Substitutions in a nanobody against a Cyclobacteriaceae cyclic nucleotide binding protein

The surface covered by the starting nanobody combined exposed hydrophobic side chains, several acidic residues and accessible backbone groups. It belonged to a cyclic nucleotide binding protein from Cyclobacteriaceae, possibly a single domain of it. All structures and binding effects described here were computed, and none was measured.

Target sequence: MPAIHQRKYVQDEVVFFRNDPSQALYILEKGGVTLNIDIRTDFETIIKIKEGEPFGENSLLENSKRIYTAIVDTEEAVLWVIPNYAILDIFQSNQKIKAKMMSSLATFYDGRNQQLFSSYKKSYGFFNLGQMFE

Starting nanobody: QVQLVESGGGLVQAGGSLRLSCAASGFIFRIINAHWYRQAPGKEREWVAAIKWDSGYTHYADSVKGRFTISRDNAKNTVYLQMNSLKPEDTAVYYCNVRAVGPGRLLRDYWGQGTQVTVSS

Predicted starting complex, target first:
């Protein structure tokens, strides 16, 4: 599948910015990636991606935007880049694969959201929750 | 190469005002935020103010709140510090810091060389 490919990244390289169009999902093959958000004037790490984990999965939603900024935090990282059109082509031709992939991603995304809310409550308290997602 | 140039410093009487500018030049994909710091002789560098580039959200050190205003001009890649009601205690070299994504899509902190502000009594 020529659209799906690996790319090497170096430390501090930005994979995508918050609020950019979300057009690909990524899988971390090697190294480390952090997901970050601007809270007030500080850049805060919310989640550290583990090897084998996907991120950027909201690319499967129509007209979505990145909800965090993804940055490489190891000397090098290797990411699988999976454009949304490649996945959507598969989904159009096989509804069973679509159902299985969406279920797996939803389960994984739910676990990540629970981690995100736990970290936010510890750091900022209830009254600042709305500012986190702007 | 990304470079920051501060300007607008000088000598001013207590109660006066100055406006500092910090212009970023070079290839920049995106500015994330900017800060002003200051360092008085014999003291450690201290944080003064910050601005988040996309929203314009600002934050200030208690010692300058209500007197100083940080702002930015997106079109000119320039950050400003309007300093009002200046006190002799504000005497320092003022440095701008810009966190930005430049060549290679690398996130870096960039620093200016500083501009002197002297407030006489």

Numbering is sequential along each chain, without an antibody scheme. Each trial was compared with the parent sequence, meaning the best design up to that point.

The first trial made the substitution L106A in CDR3, where the leucine had packed against target E13. What it produced in the prediction was much weaker binding. No reliable pose emerged, suggesting that a methyl group could not replace leucine's cover over the aliphatic part of the glutamate.

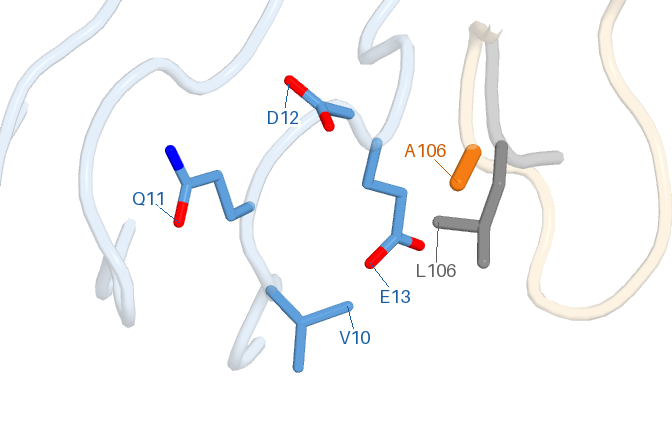
L106A beside target V10, Q11, D12 and E13, with the old side chain gray, the new one orange and target residues blue. Here and below, any dashes link polar atoms that lie close in one sampled model; the text counts only contacts that most of the models share.

Trial 2 turned to CDR1, where R30 lay against target F17 and formed a salt bridge with D20. Its substitution, R30N, tended to worsen modelled binding greatly. The complex could not be placed with confidence. Short, neutral asparagine probably lacked both the reach to cover the ring and the charge to pair with the aspartate.

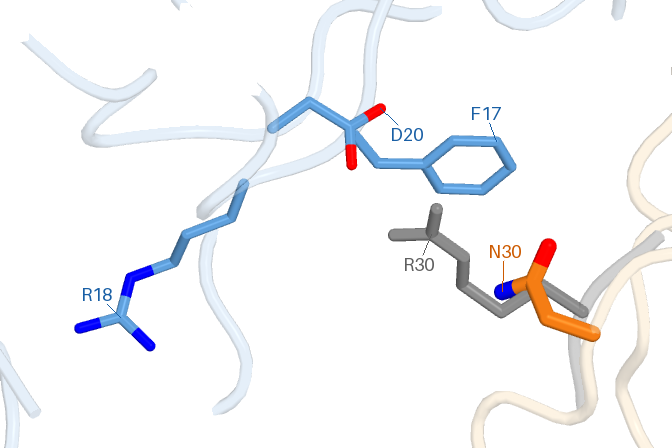
R30N laid onto the earlier pose, with target F17, R18 and D20.

Trial 3 tested L107V in CDR3. The leucine had packed on target F43 and made a backbone-to-backbone hydrogen bond with D12. Once the binder took on valine, its predicted engagement was severely impaired, with no dependable pose. Valine may have been too short to fill the space beside F43.

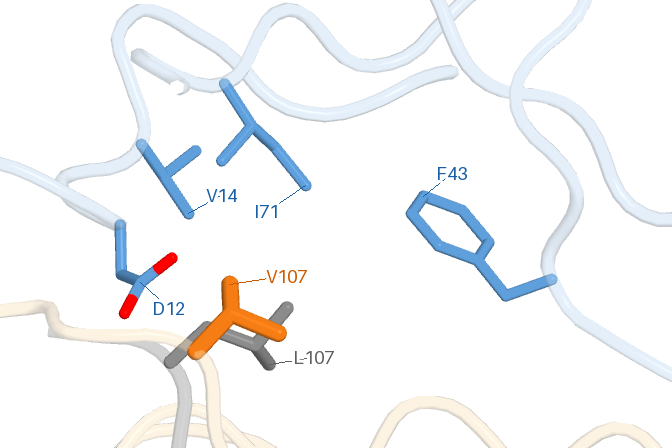
L107V with target D12, V14, F43 and I71.

Trial 4 paired A50L with Y57F in CDR2. Both old residues had packed on target T41, and the tyrosine also on R40. With this pair, the computed hold on the target was about unchanged. L50 still met T41, F57 only grazed it, and binder N33 lost its hydrogen bond to the T41 backbone. The losses were either inexpensive or offset by the larger leucine.

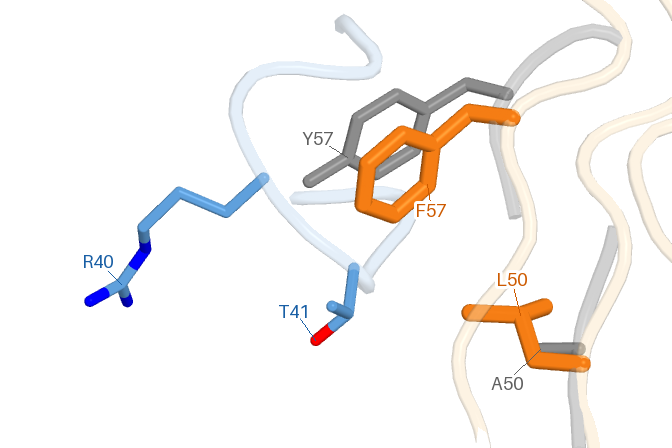
Y57F and A50L with target R40 and T41.

Trial 5 combined Y57W with V101F, replacing the tyrosine on target R40 and T41 and a CDR3 valine resting on V14 and F17. What the pair produced was far weaker predicted binding. No credible pose remained. Either larger ring could have crowded the interface, and their effects could not be separated.

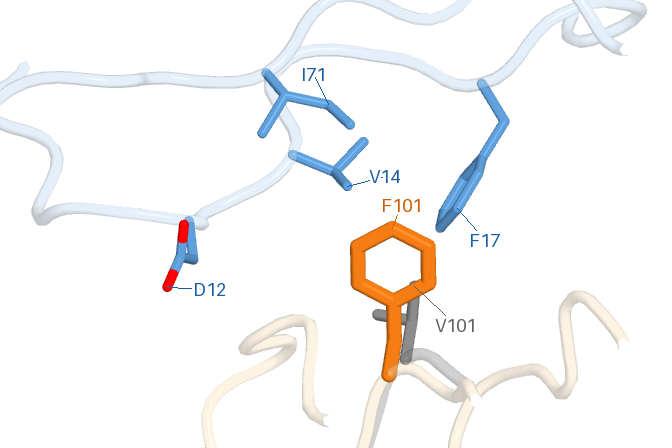
V101F with target D12, V14, F17 and I71.

Trial 6 returned to the alanine against target T41 with A50N, which tended to leave computed binding alone. The asparagine kept that contact. Binder H59 gained packing on target R40 and binder R99 a salt bridge with D42, while Y57 lost its packing on R40 and T41. Contacts apparently shifted without net benefit, and the starting design remained the parent sequence.

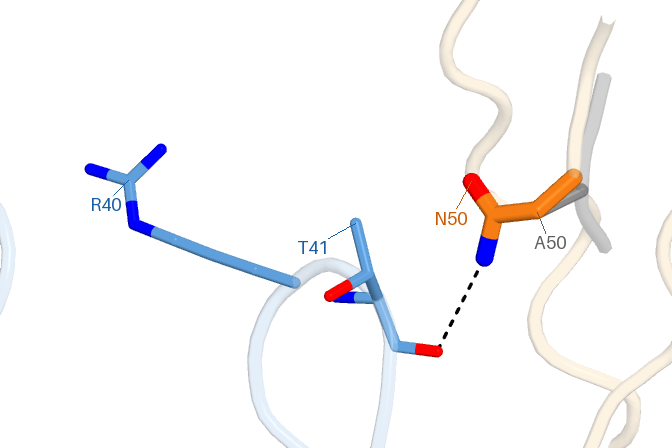
A50N with target R40 and T41.

Trial 7 made K52N in CDR2. The lysine had packed against target D38, R40 and T41, forming a salt bridge with D38. When the binder took on asparagine, its predicted engagement was enhanced. N52 hydrogen-bonded to D38 and to the R40 backbone. A compact amide plausibly suited this loop better than a flexible lysine, whose charge also lay near the positive R40. K52N entered the parent sequence.

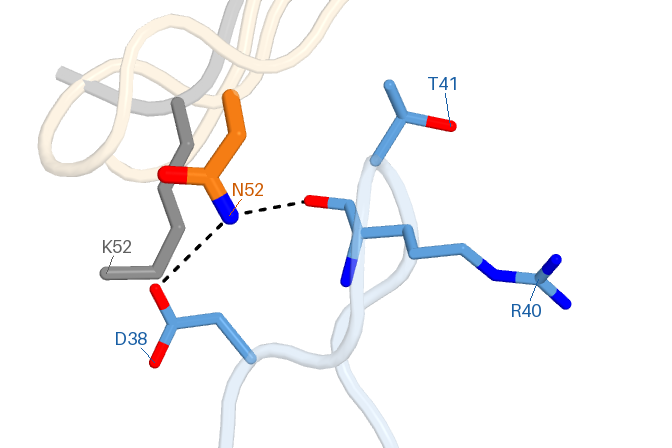
K52N with target D38, R40 and T41.

Trial 8 introduced Y57P and T58G in CDR2, where the tyrosine had rested on target R40 and T41 and the threonine had brushed T41. With these substitutions, the modelled hold loosened. The pose shifted, leaving P57 just touching target Q23 and G58 without a lasting contact. Binder I32 gained packing on target F17, but N33 and N52 lost their hydrogen bonds. Rigid proline beside flexible glycine may have reshaped CDR2.

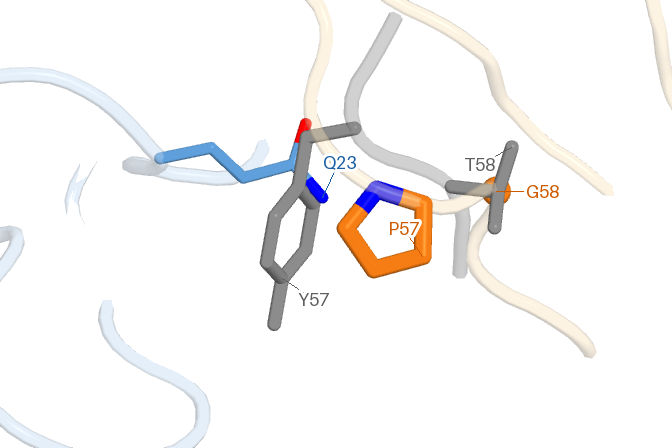
Y57P and T58G near target Q23, with the old binder laid onto the new pose.

Trial 9 applied N33H to the CDR1 asparagine that hydrogen-bonded to the target's T41 backbone. What resulted was far weaker computed binding, without a trustworthy pose. Since that bond had vanished in trial 4 at no net cost, a poor fit of the rigid, polar ring seemed the likelier cause.

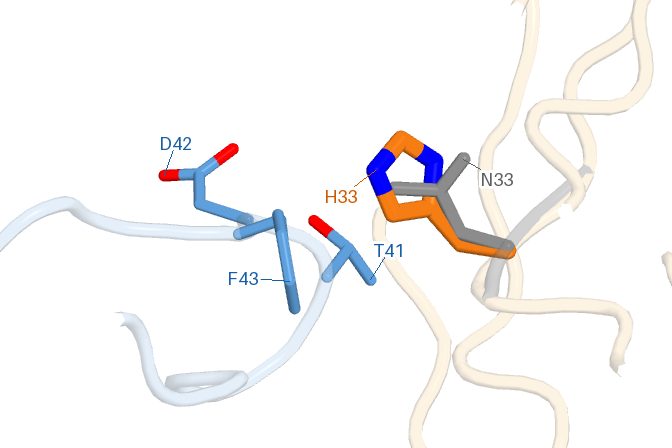
N33H laid onto the earlier pose, with target T41, D42 and F43.

Trial 10 changed the tyrosine over target R40 and T41 on its own. Y57S tended to worsen predicted binding sharply. The nanobody adopted another pose, with S57 only skimming target P21 and Q23. The ring may have helped shape the binding face, since phenylalanine had been tolerated alongside A50L. Its direct packing was an incomplete explanation, having been lost harmlessly in trial 6.

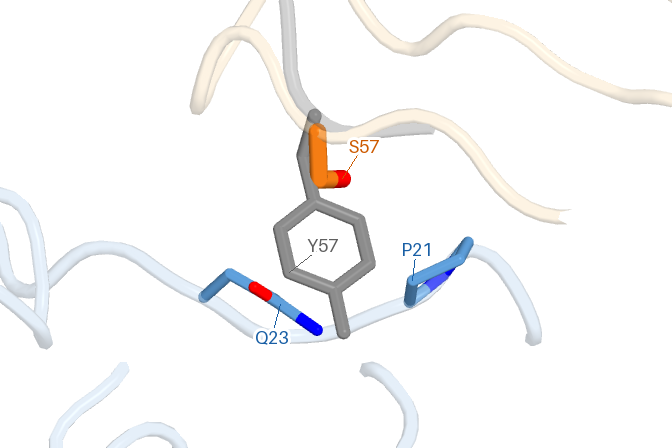
Y57S near target P21 and Q23, with the old binder laid onto the new pose.

Trial 11 made S55W at a CDR2 serine in slight contact with target R40. When the binder took on tryptophan, its modelled engagement was badly impaired. It docked differently, with W55 against target A24 and V81. The large ring perhaps fitted poorly at the original site and favored another hydrophobic patch.

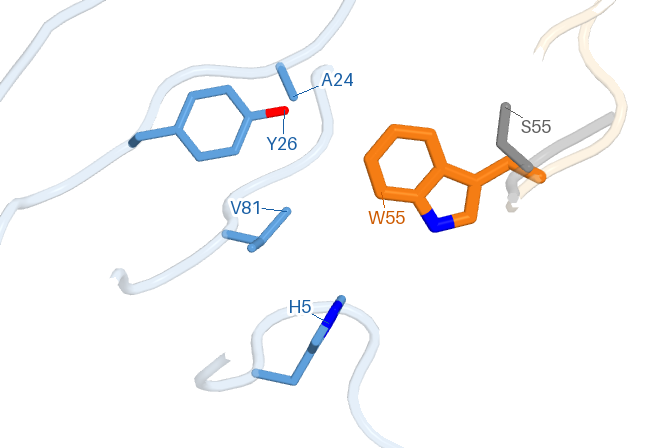
S55W with target H5, A24, Y26 and V81, the old binder laid onto the new pose.

Trial 12 joined I32Q in CDR1 with V101P in CDR3. The isoleucine had packed on target F43, and the valine on V14 and F17. With both replaced, the predicted hold loosened. In a different pose, Q32 hydrogen-bonded to target D20 and packed on D20 and P21, while P101 found no stable partner. The new polar contact apparently did not repay the lost hydrophobic packing, though neither substitution was tested alone.

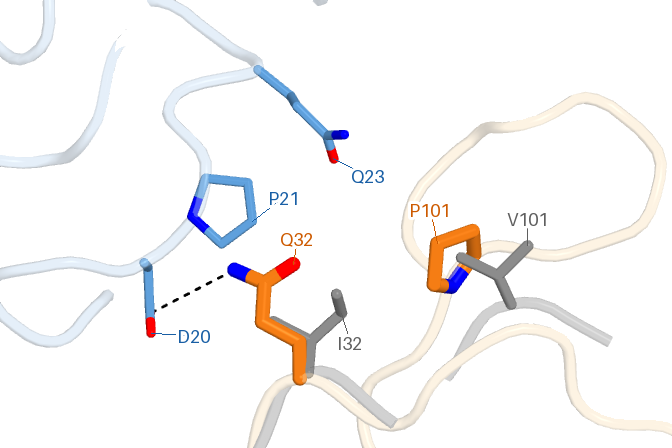
I32Q and V101P with target D20, P21 and Q23, the old binder laid onto the new pose.

Trial 13 combined N33L with D54S. The asparagine had hydrogen-bonded to the target's T41 backbone, while the CDR2 aspartate sat close to the similarly charged D38. What they produced was tighter predicted binding. L33 packed on target T41 and D42, S54 lightly touched D38, and binder R105 gained packing on V14. Added nonpolar contact, relief of repulsion, or both could have been responsible. Both substitutions joined K52N in the parent sequence.

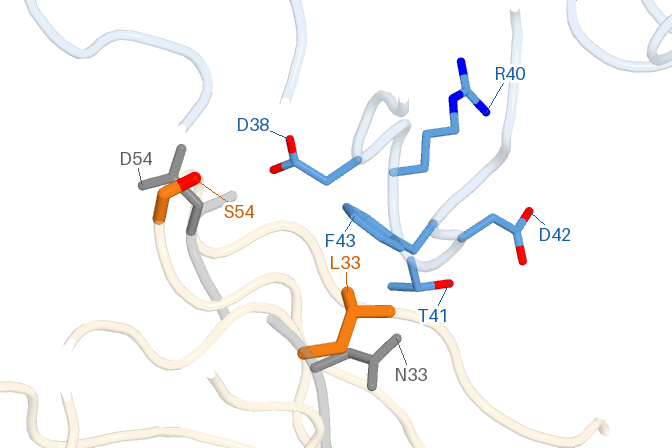
N33L and D54S with target D38, R40, T41, D42 and F43.

Trial 14 put L106S and L107R into CDR3, replacing the leucines on target E13 and F43, the second also backbone-bonded to D12. The pair tended to worsen computed binding drastically, and no convincing pose was found. Despite the nearby acidic residues, polar side chains seemed poor replacements for this packing, although the individual effects were unresolved.

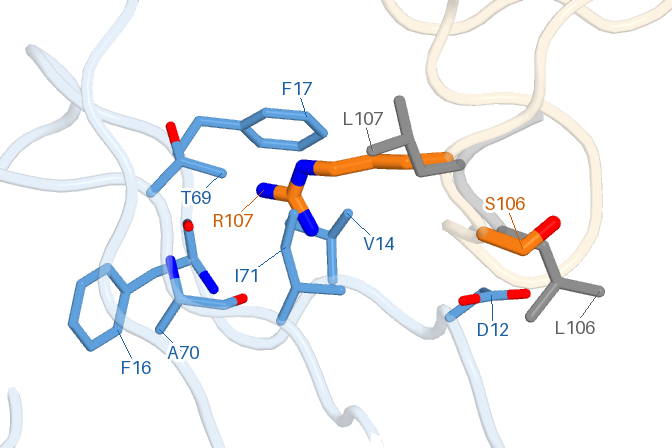
L107R and L106S laid onto the earlier pose, with target D12, V14, F16, F17, T69, A70 and I71.

Trial 15 tested I51Y at a CDR2 residue that only brushed target T41. Once the binder took on tyrosine, its predicted engagement was impaired. Y51 made similarly slight contact, and binder L33 and R99 both gained packing on target F43. These contacts did not explain the decline.

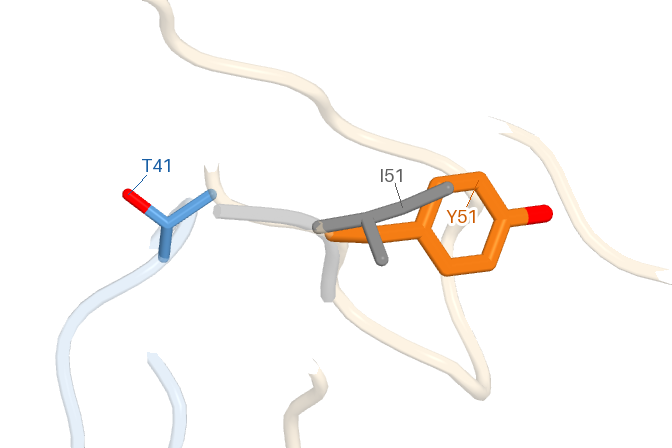
I51Y with target T41.

Trial 16 revisited the leucine on target F43, with its backbone bond to D12, through L107I. With isoleucine, the modelled hold was essentially unchanged. I107 kept the bond and packed on target D12, F43 and I71. As isoleucine shares valine's branching near the backbone but has leucine's size, the contrast with trial 3 pointed to volume as the requirement. The parent sequence kept its leucine.

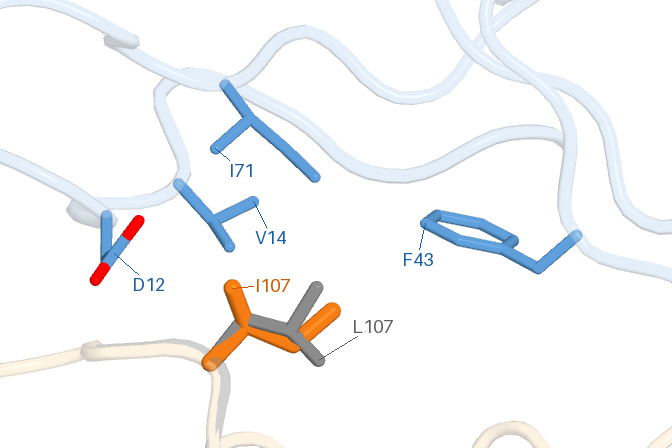
L107I with target D12, V14, F43 and I71.

Trial 17 paired I32V with L33D in CDR1, where the isoleucine had met target F43 and the leucine T41 and D42. What they produced was much weaker predicted binding, with no well-defined pose. Aspartate could have been repelled by D42, and valine could have loosened the packing on F43.

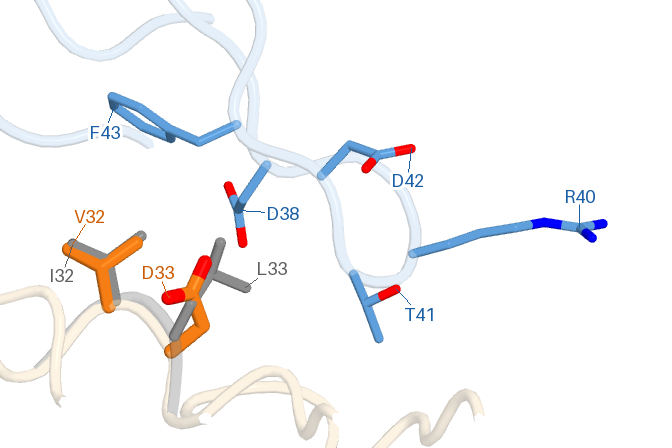
L33D and I32V laid onto the earlier pose, with target D38, R40, T41, D42 and F43.

The best design came from trial 13 and carried N33L, K52N and D54S. It was predicted to bind far better than the start, with a confidently modelled interface.

Final nanobody: QVQLVESGGGLVQAGGSLRLSCAASGFIFRIILAHWYRQAPGKEREWVAAINWSSGYTHYADSVKGRFTISRDNAKNTVYLQMNSLKPEDTAVYYCNVRAVGPGRLLRDYWGQGTQVTVSS

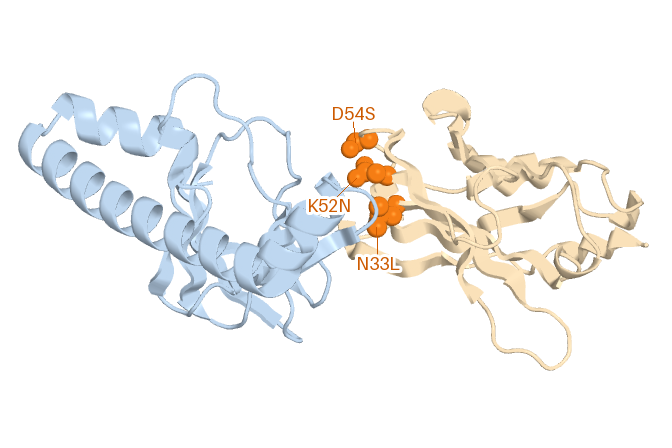
The final complex, with the target pale blue, the binder pale orange and the side chains that differ from the start as orange spheres.

Against this target, the predictions favored aliphatic side chains around V14, F17 and F43, supplied by binder I32, V101 and either leucine or isoleucine at 107. They also favored L106 on target E13 and a long, positive R30 spanning F17 and D20. In the final model, the backbones of binder R105 and L107 bonded to target V14 and D12, and R108 formed a salt bridge with D12.

Along the target stretch from D38 to D42, the preferred binder residues were asparagine at 52 and, as a pair, leucine at 33 with neutral serine at 54. Tyrosine or possibly phenylalanine suited 57, while 50 tolerated some variety. The predictions argued against shortening 30, 106 or 107, histidine at 33, serine at 57, and large aromatics at 51 or 55. On evidence from paired substitutions only, they also discouraged aspartate at 33, arginine at 107, proline at 57 or 101, and larger rings at those last two positions.